# A nanobody against the C-terminal surface of OsmY

The most distinctive residue of this site is the leucine that ends the target chain, which lies beside a tyrosine and a tryptophan and is ringed by binder side chains. The target is the osmotically inducible protein OsmY from an unclassified Rhizobium, possibly just one domain of it, and the binder is a nanobody. All structures and binding outcomes here are computed, and none is measured.

Target: MPVRERHLQLVHSRPANAADLESEVSASLHRAGDIDATYIFVSAHEGDVTLAGWVPLYTQIERAADVAWGVGGVRHVLNELSCSL

Starting nanobody: EVQLVESGGGLVQPGGSLRLSCAASGRTDSIFAAGWFRQAPGKGRELVASIMIERDFAYYPDSVEGRFTISRDNAKRMVYLQMNSLRAEDTAVYYCAANTRPNTPSEYEYWGQGTQVTVSS

Predicted complex (target, then binder):
Amino acid sequence: MPVRERHLQLVHSRPANAADLESEVSASLHRAGDIDATYIFVSAHEGDVTLAGWVPLYTQIERAADVAWGVGGVRHVLNELSCSL
Amino acid sequence: EVQLVESGGGLVQPGGSLRLSCAASGRTDSIFAAGWFRQAPGKGRELVASIMIERDFAYYPDSVEGRFTISRDNAKRMVYLQMNSLRAEDTAVYYCAANTRPNTPSEYEYWGQGTQVTVSS
Repeated sequence: MPVRERHLQLVHSRPANAADLESEVSASLHRAGDIDATYIFVSAHEGDVTLAGWVPLYTQIERAADVAWGVGGVRHVLNELSCSL
Repeated sequence: EVQLVESGGGLVQPGGSLRLSCAASGRTDSIFAAGWFRQAPGKGRELVASIMIERDFAYYPDSVEGRFTISRDNAKRMVYLQMNSLRAEDTAVYYCAANTRPNTPSEYEYWGQGTQVTVSS
């Protein structure tokens, strides 16, 4: 095939199904390796993600938000994580 | 439902020690964390110790700075507060509390009726 088409590609924003986005963010948190995600609870609504629950170190609070912001379809992160009881 | 009953309060001299006990019953398998709170007359209720049921993690605010120790015995459904080096300002009603919602880790839903601790010369 000698002909090549240059295709203008739109960045295709997947519609955020809230359950799919929650699953993707949760999976990313569990894969991070430096976050104990056992007691992290993710909820999502139209690209707005809330992280709630508990982590064992205060440094994981900000780290978890950084991971969530990196997931496609996330437009805002509300970080309600705590390392206290 | 979870039910909590405290015991072990009393009158003690400054510098003395007391051990409080909290017996839990009902749906105790749902408890994420247990805590001890205190309330002096005219003051708000404040946390003095908390412990996770399934992890080796205890939390203490600065006000008790190494004088109080929380512990648990899951088999007996008991939570304890060892209070050492007691001071007059530790005088309060002490409450056992339980949190069953790990998504709100500092919010406690179930409370005992309290036990009086009085530290007096």

Numbering runs sequentially along each chain and follows no antibody scheme. The site combines the target's loop residues D36, T38, Y39, G53, W54, S84 and L85 with a strand surface around F41. Every replacement is in the binder, and each mutant is built on and compared with the incumbent, the best design up to that point.

## CDR2 and CDR3 around the target's aromatic residues

The first mutant is R55E/F57L. In CDR2, R55 forms a salt bridge with the target's D36, hydrogen bonds to T38 and lies against Y39, while F57 rests on W54 and L85. Predicted binding is greatly reduced, and no reliable complex emerges. Glutamate would face an aspartate of like charge and leucine would cover less surface than the ring, so either could be responsible.

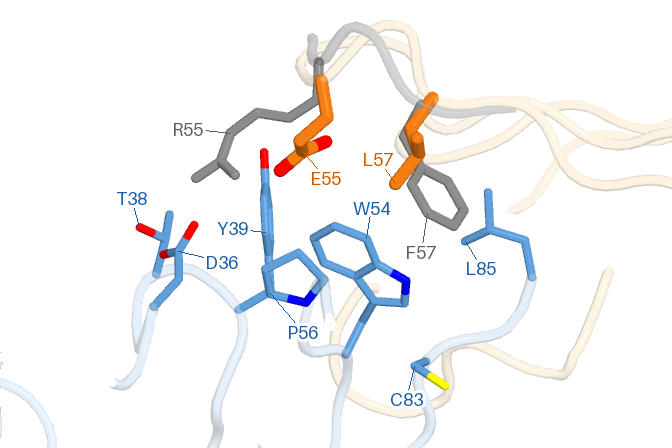
R55E/F57L overlaid on the earlier pose near D36, T38, Y39, W54 and L85, with old side chains in gray, new ones in orange and target residues in blue. Only one of the repeated predictions is pictured each time, with dashes for its possible hydrogen bonds; the text follows the consensus of the predictions, so the two can differ.

P102Y changes a CDR3 proline that touches the target's F41. Predicted affinity decreases sharply, with no dependable binding mode. In this version of the loop, the proline's rigidity may matter, or the tyrosine may have nowhere to settle.

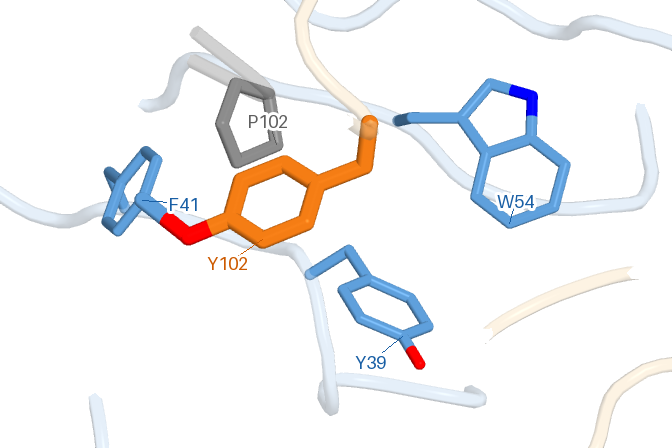
P102Y beside the target's Y39, F41 and W54.

M52F replaces a CDR2 methionine nestled among the target's Y39, W54 and L85. It is predicted to be strongly deleterious, leaving the docking uncertain. Both side chains are hydrophobic, but methionine can probably bend to fit a space that a rigid ring cannot.

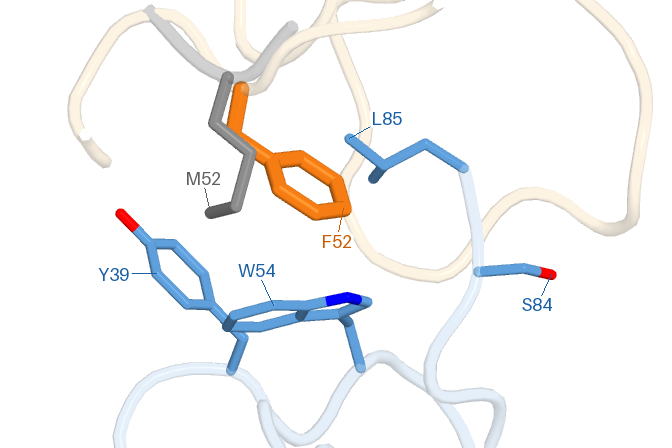
M52F overlaid on the earlier pose near the target's Y39, W54 and L85.

F32Y/N103L alters two loops. F32 in CDR1 contacts the target's Y39 and L85, while N103 in CDR3 touches F41 and makes a backbone-to-backbone hydrogen bond with G53. Predicted binding is much reduced, and the complex is poorly defined. An added hydroxyl or a disturbed CDR3 could explain this, but the pair does not separate them.

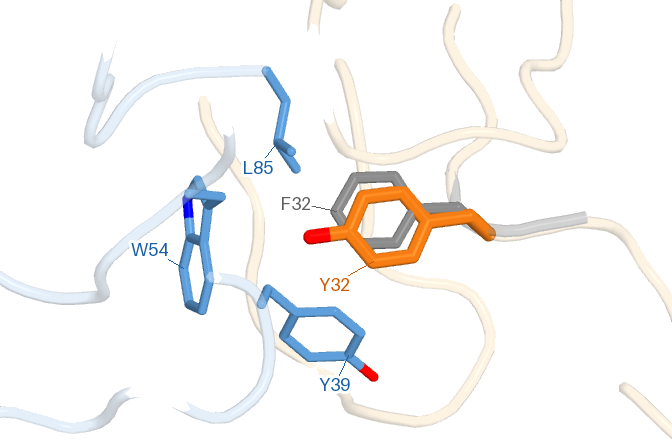
F32Y overlaid on the earlier pose near the target's Y39, W54 and L85.

N103W puts a large aromatic at the same position next to F41 and G53. Predicted affinity increases, and this mutant becomes the incumbent. W103 still lies against F41, although the backbone hydrogen bond to G53 is gone. The broad indole probably covers the phenylalanine well enough to outweigh that loss.

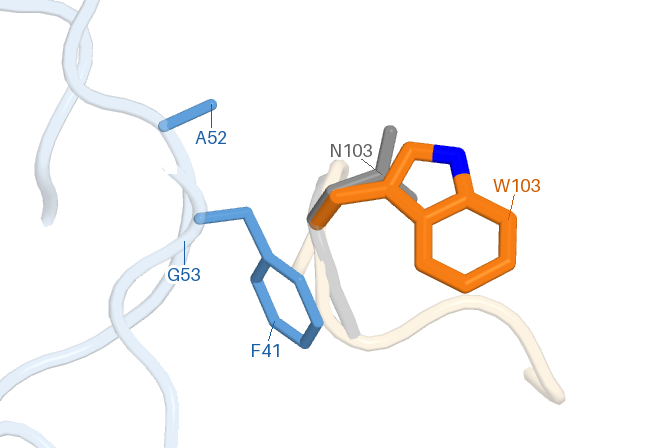
N103W with the target's F41, A52 and G53.

## The rim at D36 and the surface at G53 and W54

M52F/R55G changes both the methionine among the target's Y39, W54 and L85 and the arginine that pairs with D36 and touches Y39. Predicted binding is severely reduced, with no trustworthy pose. Glycine cannot make the salt bridge, but M52F was already costly alone, so the share due to R55G is unknown.

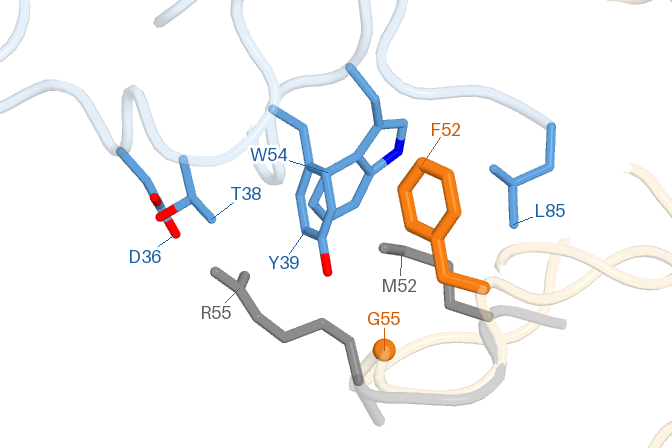
M52F/R55G overlaid on the earlier pose near the target's D36, Y39, W54 and L85.

R55L/S106D again replaces the partner of D36, along with a CDR3 serine that only grazes the target's S82, S84 and L85. The pair is predicted to be highly deleterious. L55 reaches Y39 and W54 but leaves D36 unpaired, and D106 merely brushes L85. Hydrophobic contact may be a poor substitute for the salt bridge, though the new negative charge could also hurt.

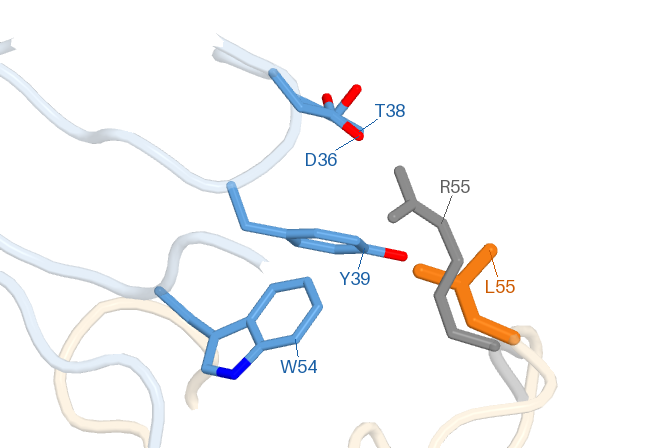
R55L with the target's D36, T38, Y39 and W54.

P105T replaces the CDR3 proline lying on the target's G53 and W54. Predicted affinity decreases steeply. T105 touches the same residues, so the contacts do not explain the drop. Proline may hold the loop in shape, or fit more snugly over a glycine and an indole.

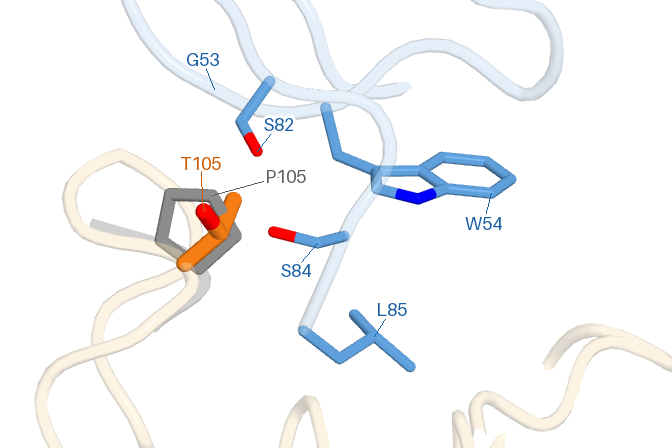
P105T beside the target's G53 and W54.

## The pocket around L85

F32Y now comes alone, at a ring that contacts the target's Y39, W54 and L85 in the incumbent. Predicted binding is greatly reduced, and the nanobody has no clear placement. The only addition is a hydroxyl, which is probably crowded or left without a hydrogen-bond partner among these side chains.

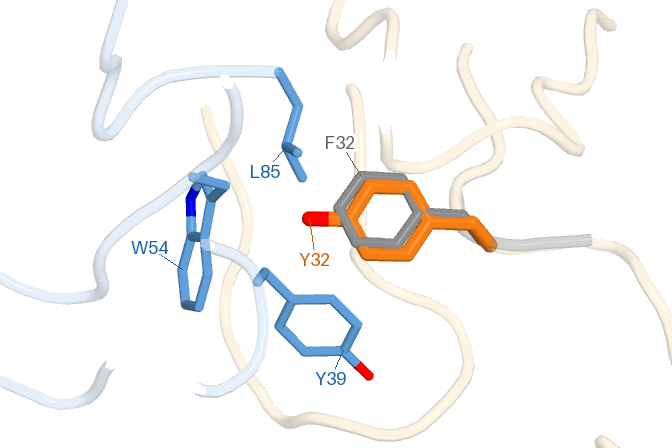
F32Y overlaid on the earlier pose near the target's Y39, W54 and L85.

S50D changes a small CDR2 residue that touches the target's L85 and hydrogen bonds to its backbone. It is predicted to be strongly deleterious, with no credible complex. Aspartate cannot donate that hydrogen bond, and its charge would likely be partly buried close to the carboxylate ending the modelled target chain.

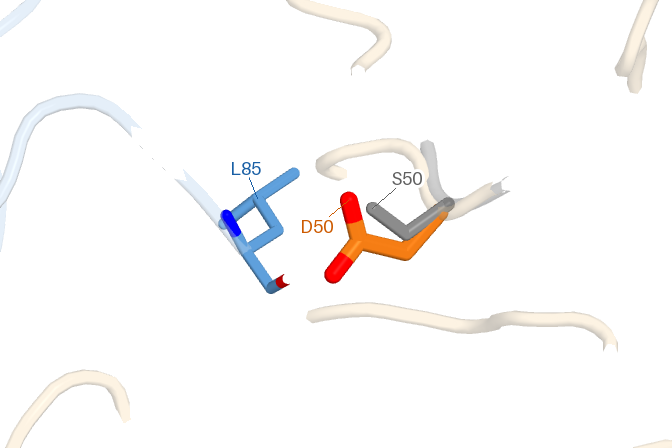
S50D overlaid on the earlier pose next to the target's L85.

S50L/F57Y replaces the same serine beside L85 and the phenylalanine resting on W54 and L85. Predicted affinity decreases by a wide margin, and the binding mode is unresolved. Leucine adds bulk and removes a hydrogen-bond donor, while tyrosine brings a polar group to a nonpolar contact. Either might disrupt the pocket.

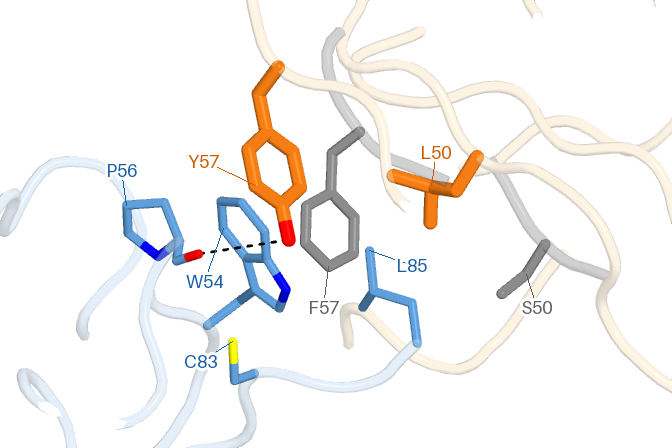
S50L/F57Y with the target's W54, P56, C83 and L85.

## CDR3 and the edge at S84

P105F/S106F puts rings in place of the proline on the target's G53 and W54 and the serine skimming S82, S84 and L85. Predicted binding is much reduced, without a dependable pose. Losing the proline may be enough, as P105T suggests, and the extra bulk could add crowding.

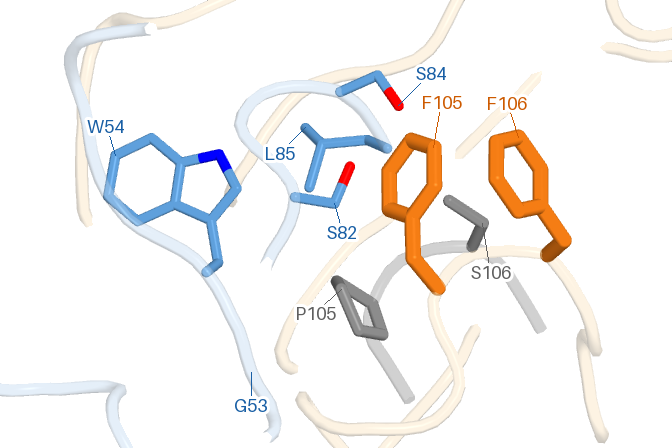
P105F/S106F overlaid on the earlier pose near the target's G53, W54, S84 and L85.

Y59R/P102Y changes a CDR2 tyrosine that touches the target's S84 and the proline that now contacts Y39 and F41. The pair is predicted to be beneficial and becomes the incumbent, keeping W103. R59 makes no consistent target contact, whereas Y102 spreads over Y39, I40 and F41.

Wider aromatic packing is a plausible reason, but P102Y alone was very unfavorable in the starting design. W103 may have changed how the loop sits, or R59 may help indirectly, so neither new replacement can take the credit alone.

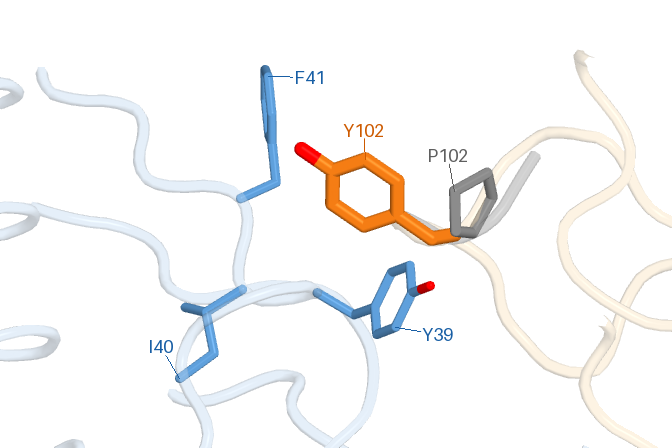
P102Y with the target's Y39, I40 and F41.

## The residues around Y39

R55Y replaces an arginine that now pairs with the target's D36, hydrogen bonds to T38 and lies along Y39 and W54. Predicted affinity decreases sharply, and no reliable complex forms in the prediction. Tyrosine could pack against the rings but lacks a positive charge. This single replacement supports a role for the salt bridge, which every alternative tried here removes.

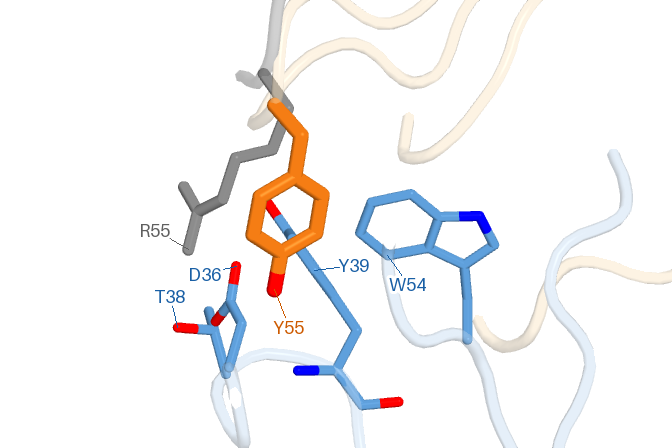
R55Y overlaid on the earlier pose near the target's D36, T38, Y39 and W54.

F32M/P105N changes the ring against the target's Y39, W54 and L85 and the proline over G53 and W54. It is predicted to be severely deleterious, with uncertain docking. Methionine gives up a flat aromatic face and asparagine gives up proline's rigidity, and their effects cannot be separated.

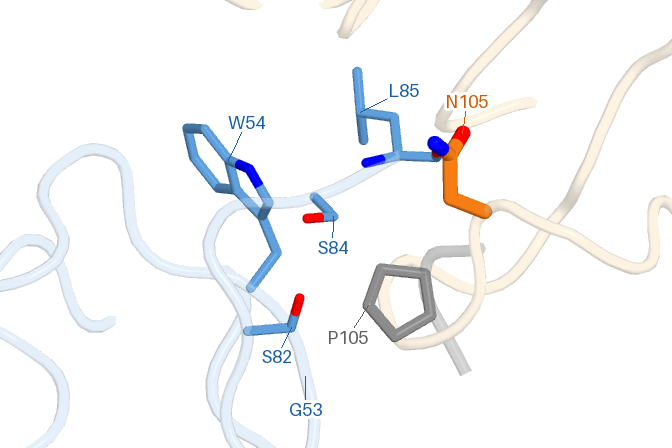
P105N overlaid on the earlier pose near the target's G53 and W54.

F32Y returns on the current incumbent, where F32 still touches the target's Y39, W54 and L85. Predicted binding is again greatly reduced, with no well-defined pose. The changes at binder positions 59 and 102 apparently do nothing to accommodate the hydroxyl.

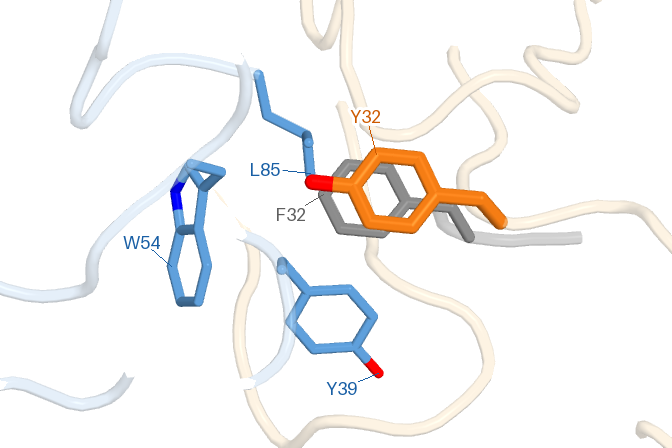
F32Y with the target's Y39, W54 and L85.

## What this target wants from a binder

The best design overall is Y59R/P102Y/N103W. Its predicted binding is greatly improved over the start, and its interface is modelled with confidence.

Final nanobody: EVQLVESGGGLVQPGGSLRLSCAASGRTDSIFAAGWFRQAPGKGRELVASIMIERDFARYPDSVEGRFTISRDNAKRMVYLQMNSLRAEDTAVYYCAANTRYWTPSEYEYWGQGTQVTVSS

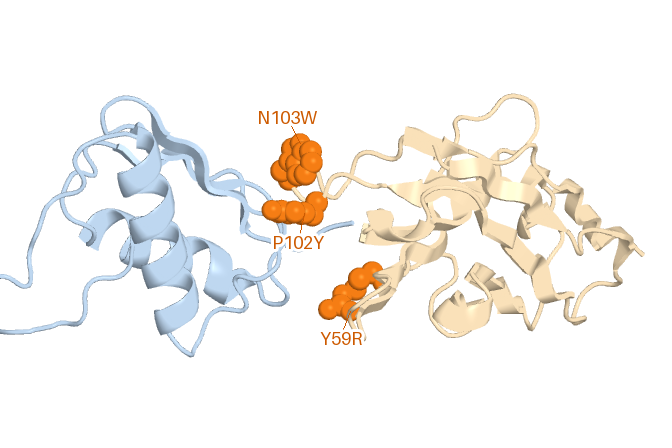
The whole final complex, with the target in pale blue, the binder in pale orange and side chains that differ from the start as orange spheres.

The predictions favor a close-fitting, mostly nonpolar cradle for the target's Y39, W54 and L85. On the binder, that means phenylalanine at 32, flexible methionine at 52 and a small, uncharged serine at 50. F57, A33 and Y108 also line the pocket, though F57 was only changed in pairs and the other two were never varied.

Around this core, they favor arginine at 55 for the target's D36 and T38, and proline at 105 over G53 and W54. S106 hydrogen bonds to the backbone of the target's S84 in the final model, but its contribution was never isolated. The room for larger side chains appears to be near the target's F41, with tryptophan at 103 and, in the company of W103 and R59, tyrosine at 102.

The predictions argue against a hydroxyl on the ring at 32, a rigid ring at 52, a negative charge at 50, and giving up either R55 or P105.